Designing a minibinder against DNA polymerase III subunit chi

The target was DNA polymerase III subunit chi from Paracoccaceae.

Target sequence: MGVLRFYHLTRAPVEQTLPKLLRRALDAGMRVQMRCSTAERAAWFDQKLWFGSDDPFLPHGVAGGEHDALQPILLDPEDRLHAGIDCLMCLEGAPVSPEDVAQLDRTFIFFDGHDADALAHARGQWKVLTGAGLGAEYWSEASGRWAMERSVPAADQRA

Starting binder sequence: MSLYNIKNRTKEQLELDRENAYGFVKHRYPGVDDYPKIIKALKKNFPMFSEEELIEILLAVISD

Predicted structure:
């Protein structure tokens, strides 16, 4: 199946990390869903993407508009997976199911390394998802740059 | 390079493009009255629209 990746954030807040990853996904021809914890946080990330400094502008919208299916980046505070999404980016403890991951080319889970509750929640997500047989990658900036620190292969990758 | 394929865009795609251009002005330039600067930024980020169309979008934001 696709990639499941946990991003342990320590050096910069998620809104500084997201634009490069969003750009890479769009350049790969993917549609991205950003799953947010609340409507207020979806609105906050929406605003941050409007203020993105570099060209080109990252086209995006919050779910519930007339053109959700055309949005390259779709922000949603609800626990659902929109049709035609290739990449799910889960923010601030937003839920992710094994079914979500199994349907997608990429699932990225971001968590604040300075928040003990966020760490505990991410560890719980890791256990549930890998316990369901999914492979997962753990990434951090501990070395000064983003690097994979650990991985678990999917259960079906045995010889 | 532009994320947009500006040739052969459908009517529905152009409706979304207009909504995005409206949002761009509203969120990035709130209360700003340097309209030539705003139009320049709109031209750079929304090449599918004529200057006349971008002026109409700017006016819609101002009147809202």

All structures were modeled, so every effect on binding is a prediction rather than a measurement.

1. The first mutant of the binder had asparagine in place of His27 and aspartate in place of Arg28. His27 had hydrogen-bonded to target Gln47 and touched target Trp50, whose backbone took a hydrogen bond from Arg28. Predicted affinity decreased, and the starting design remained the parent sequence. No reliable pose emerged, so neither swap could be singled out.

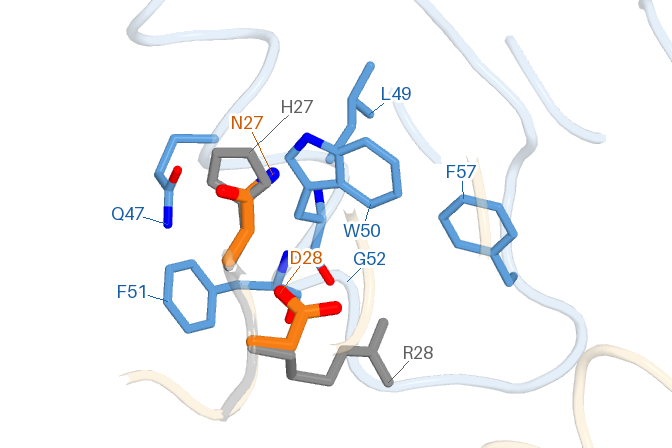
Asn27 and Asp28 overlaid on the parent pose near target Gln47 and Trp50, with old side chains gray, new ones orange and target residues blue. These views use one predicted model apiece and draw its polar contacts as dashes; the text counts only contacts that most of the models share.

2. Next came tyrosine in place of Leu16 and glutamate in place of Phe46. Leu16 had nestled against the target's His67, Leu70 and Gln71, and Phe46 against its Phe57. This was a far poorer predicted binder. It could not be placed with confidence, perhaps because two hydrophobic contacts were disturbed at once.

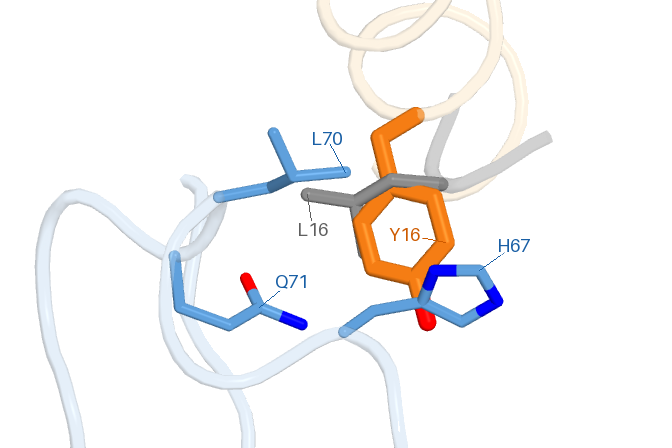
Tyrosine in place of Leu16, beside target His67, Leu70 and Gln71.

3. The same two contacts were changed again, with glutamate in place of Leu16 and tryptophan in place of Phe46. Predicted binding was much weaker, and the pose was again uncertain. Burying a charge at position 16 or crowding position 46 could have been responsible.

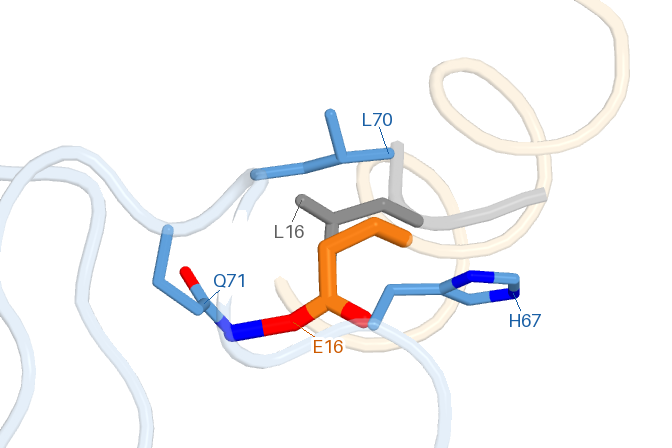
Glutamate in place of Leu16, beside target His67, Leu70 and Gln71.

4. This mutant carried serine in place of Glu15, which grazed target His67, and arginine in place of Lys44, which had no persistent partner. It ranked about level with the parent sequence and was set aside. Ser15 stayed peripheral, while Arg44 formed a salt bridge with target Asp55, possibly too exposed to water to add much.

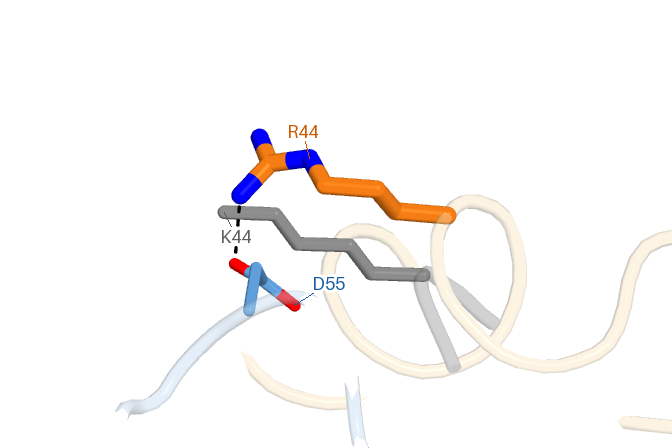
Arginine in place of Lys44, beside target Asp55.

5. The first helix received glutamine in place of Glu12 and leucine in place of Gln13. Glu12 had hydrogen-bonded to target His67 and rested on target Leu70, which Gln13 only brushed. Predicted affinity hardly moved, and neither swap was kept. Gln12 retained only packing against His67, Leu13 settled onto Leu70, and binder Tyr4 left target Pro59, so gains and losses may have canceled.

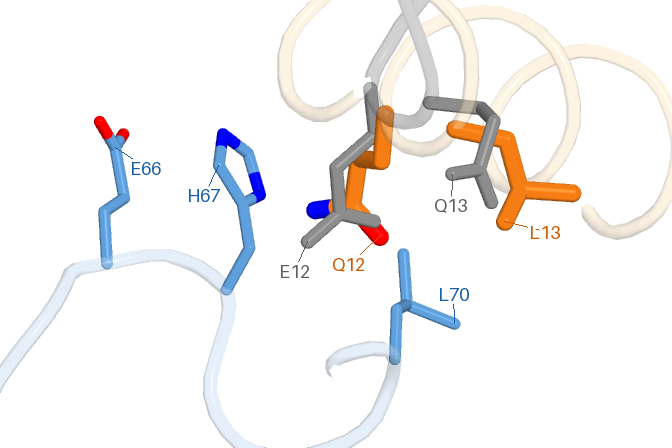
Glutamine in place of Glu12 and leucine in place of Gln13, near target His67 and Leu70.

6. Tryptophan went in place of Phe24, which lay against target Phe57. Predicted binding was essentially unchanged, so phenylalanine stayed. The larger ring reached target Trp50 as well as Phe57, suggesting room for extra bulk but little reward for it.

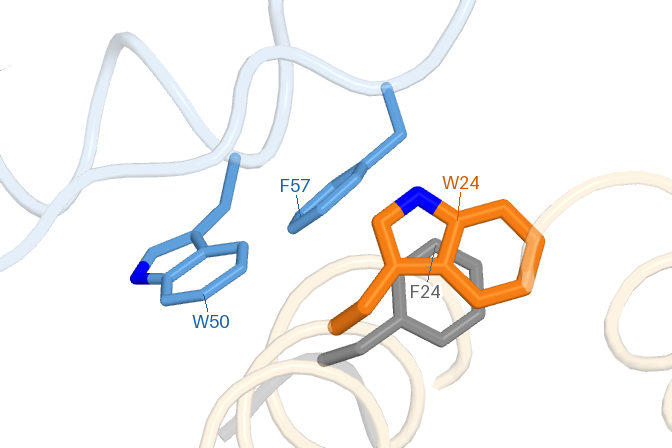
Tryptophan in place of Phe24, with target Trp50 and Phe57.

7. Histidine was put in place of Asn20, which only skimmed target Trp50, Phe57, Pro59, His60 and Gln71. Predicted affinity increased greatly, and this mutant became the parent sequence. His20 packed against Phe57 and Pro59 and hydrogen-bonded to Gln71 and the His60 backbone, although binder Tyr4 lost Pro59. The imidazole probably filled a loosely occupied site, offering both a flat face for packing and nitrogens for polar partners.

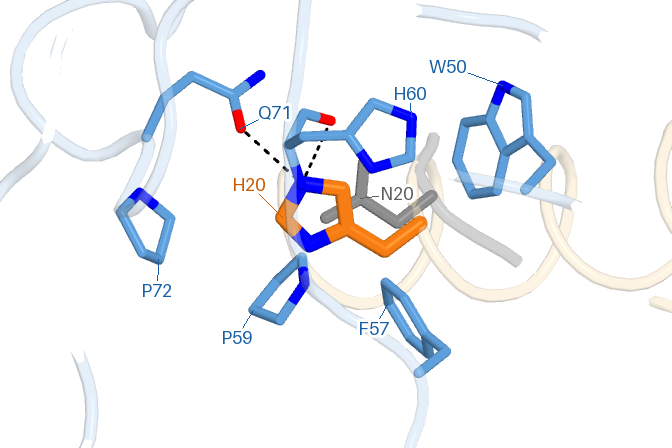
Histidine in place of Asn20, among target Phe57, Pro59, His60 and Gln71.

8. The next swaps were phenylalanine in place of His27 and glutamate in place of Arg28. His27 had engaged target Gln47 and Trp50, while Arg28 bonded to the target backbone at Trp50 and Ser53. The pair was predicted to impair binding severely. Both new residues touched Trp50, as did binder Phe24, but the hydrogen bonds at both positions were gone. Glutamate cannot donate to backbone carbonyls as arginine does, a plausible cause that was not tested alone.

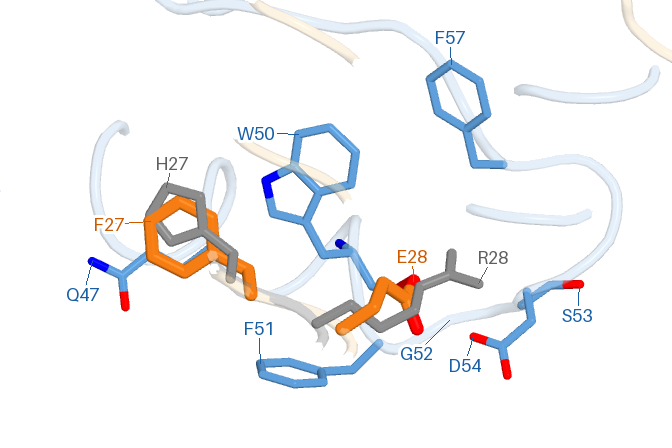
Phenylalanine in place of His27 and glutamate in place of Arg28, near target Gln47, Trp50 and Ser53.

9. Alanine in place of Glu15, at the fringe of target His67, came with aspartate in place of Asn45, which touched target Phe57 and hydrogen-bonded to its backbone. The ranking was about the same, and the parent sequence stood. Ala15 remained marginal, and Asp45 kept the packing without the hydrogen bond, which therefore seemed dispensable.

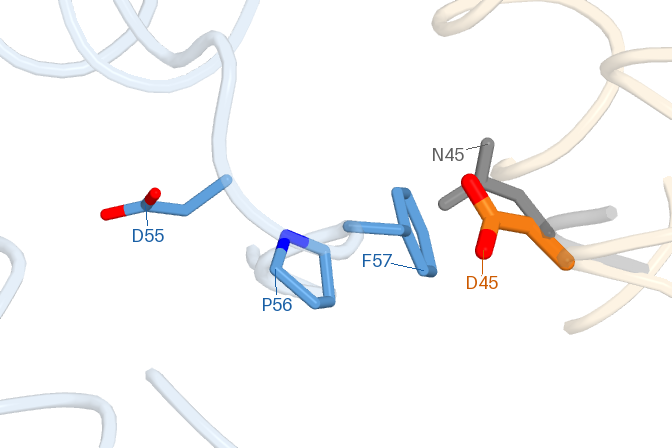
Aspartate in place of Asn45, beside target Asp55, Pro56 and Phe57.

10. This mutant had asparagine in place of Ser2, which made no lasting contact, and valine in place of His27, the partner of target Gln47 and Trp50. It was a better predicted binder, and both swaps were carried forward. Asn2 stayed free, while Val27 gave up Gln47 and sat against target Trp50 and Phe51. Elsewhere, binder Tyr4 regained target Pro59, binder Glu12 left target His67, and binder Arg28 traded target Ser53 for Leu49. A hydrophobic side chain meeting two aromatic rings was the likeliest benefit, though valine was not tried separately.

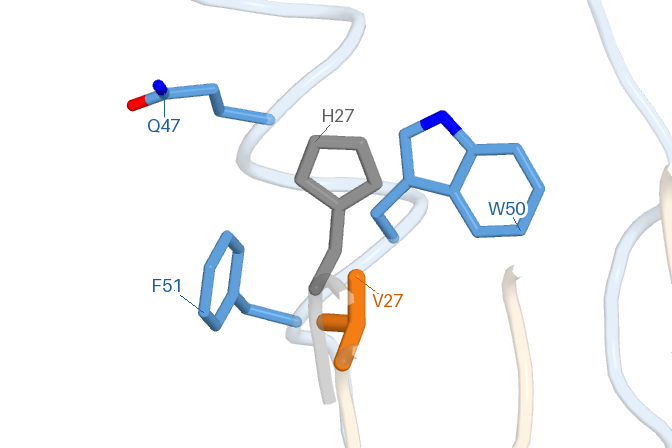
Valine in place of His27, with target Gln47, Trp50 and Phe51.

11. Arginine went in place of His20, and phenylalanine in place of Gly23. His20 had contacted target Phe57, Pro59, His60 and Gln71, whereas Gly23 scarcely reached target Trp50. The mutant ranked far lower. Phe23 met Trp50, but Arg20 held only Pro59 and Gln71, and binder Leu16 lost Gln71. Either the missing histidine ring or the added bulk at position 23 may have spoiled the fit.

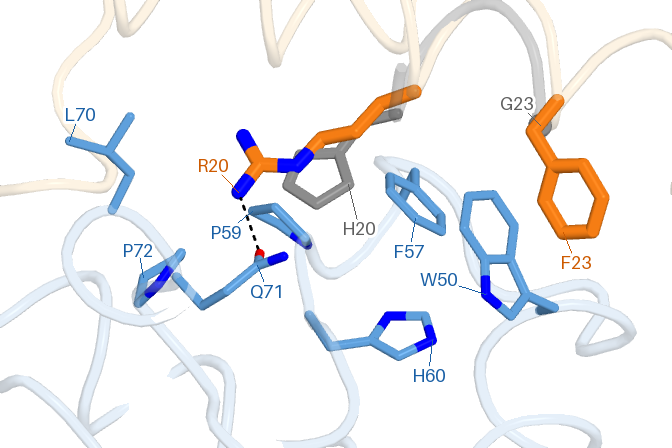
Arginine in place of His20 and phenylalanine in place of Gly23, near target Trp50, Pro59 and Gln71.

12. Alanine in place of Leu16 was combined with phenylalanine in place of Glu19. Leu16 had spanned target His67, Leu70 and Gln71, and Glu19 had brushed target Trp50 and His67. Predicted affinity decreased sharply. Phe19 reached Trp50, but Ala16 touched only His67, suggesting that a methyl group was too small to do leucine's work.

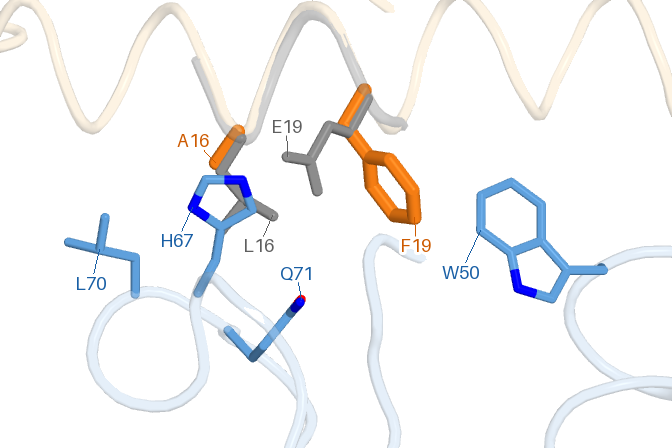
Alanine in place of Leu16 and phenylalanine in place of Glu19, near target Trp50, His67 and Leu70.

13. Then came histidine in place of Phe24, which rested on target Phe57, and alanine in place of Val27, which covered target Trp50 and Phe51. Predicted binding was far weaker. Both new side chains contacted only Trp50, and binder Arg28 lost several hydrogen bonds to the target backbone. The original hydrophobic pair may have helped hold that arginine in position.

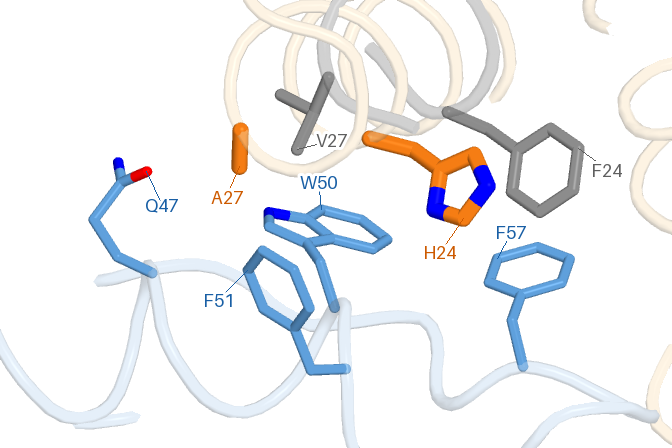
Histidine in place of Phe24 and alanine in place of Val27, near target Trp50, Phe51 and Phe57.

14. Isoleucine was put in place of Gln13, and histidine in place of Leu16. Both old residues had leaned on target Leu70, with Leu16 also meeting target His67 and Gln71. The result was a much poorer predicted binder, without a dependable pose. Every mutant lacking Leu16 had fared badly, which implicated that leucine, although each carried a second swap.

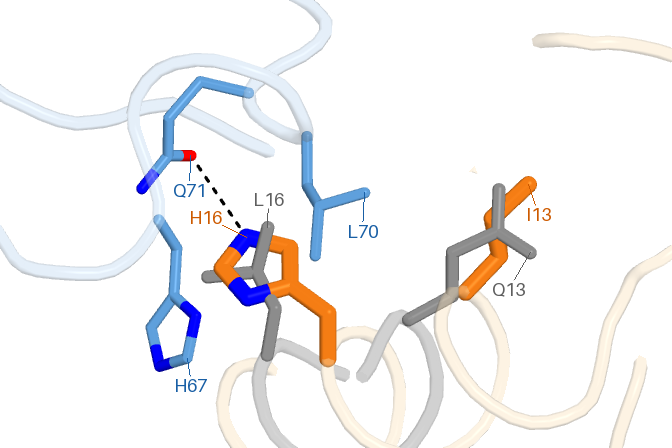
Isoleucine in place of Gln13 and histidine in place of Leu16, near target His67, Leu70 and Gln71.

15. This mutant had phenylalanine in place of Leu3, a loop residue lying on target Leu26 and Pro56, and leucine in place of Glu19, which grazed target Trp50 and His67. The swaps were predicted to improve binding, and both entered the parent sequence. The pose shifted: Phe3 lay against target Arg31, Leu70, Gln71 and Pro72 and made a backbone-to-backbone hydrogen bond with target Gly29, which binder Asn2 now touched. Leu19 packed against His67, and binder Arg28 exchanged the backbone of target Asp54 for that of Asp55. The newly seated loop, the hydrophobic contact at position 19, or both could explain the gain.

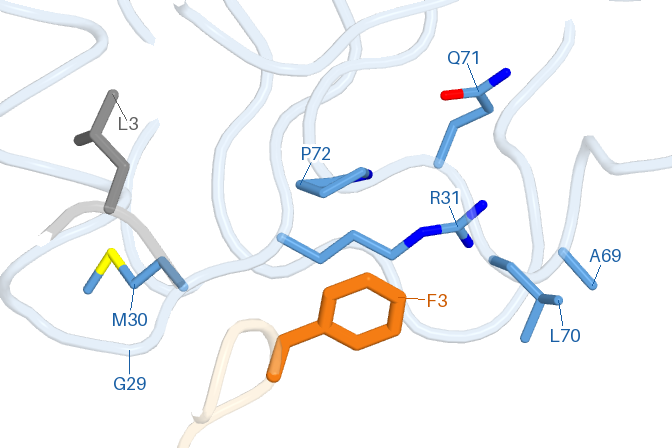
Phenylalanine in place of Leu3, with the earlier binder overlaid on the mutant's pose, near target Gly29, Arg31, Leu70 and Pro72.

16. Methionine went in place of Asn45, which packed against target Phe57 and bonded to its backbone. Predicted affinity decreased steeply. Met45 kept only the packing, while binder Asn2 and Phe3 lost target Gly29, and Phe3 also left target Arg31. Since aspartate had dropped the same Phe57 hydrogen bond without evident cost, methionine's length or lack of polarity seemed the likelier problem.

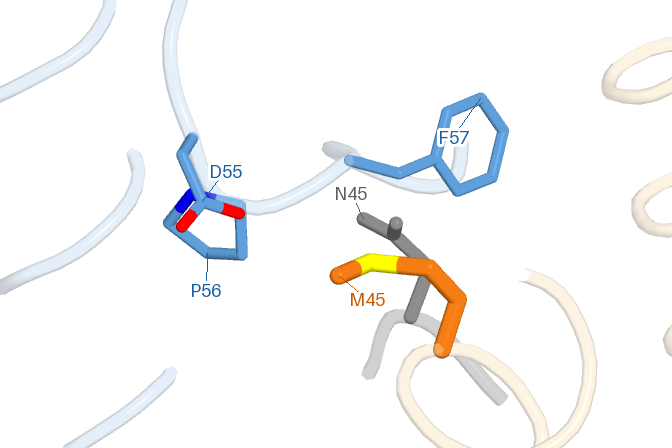
Methionine in place of Asn45, beside target Asp55, Pro56 and Phe57.

The best design was mutant 15, a far better predicted binder than the start, having acquired Asn2, Phe3, Leu19, His20 and Val27.

Final binder sequence: MNFYNIKNRTKEQLELDRLHAYGFVKVRYPGVDDYPKIIKALKKNFPMFSEEELIEILLAVISD

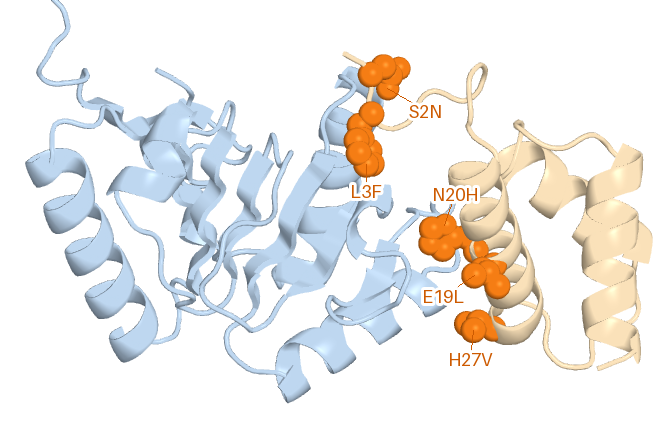
The final complex, with the target pale blue, the binder pale orange and side chains that differ from the start as orange spheres.

Against this target, the predictions favored an interface carried mainly by the binder's first helix. The clearest preference was histidine at position 20, packing against target Phe57 and Pro59 while bonding to His60 and Gln71. Paired swaps suggested leucine at 16 for target His67, Leu70 and Gln71, a hydrophobic aromatic ring at 24 for Phe57, valine at 27 for Trp50 and Phe51, and arginine at 28 for the backbone around Trp50. Phenylalanine at 3 and leucine at 19 were favored together. Beside target Phe57, the models supported a short polar residue at 45 and, less certainly, phenylalanine at 46. They disfavored methionine at 45 and combinations that replaced binder Leu16 or His20, made position 28 acidic, or shrank both 24 and 27.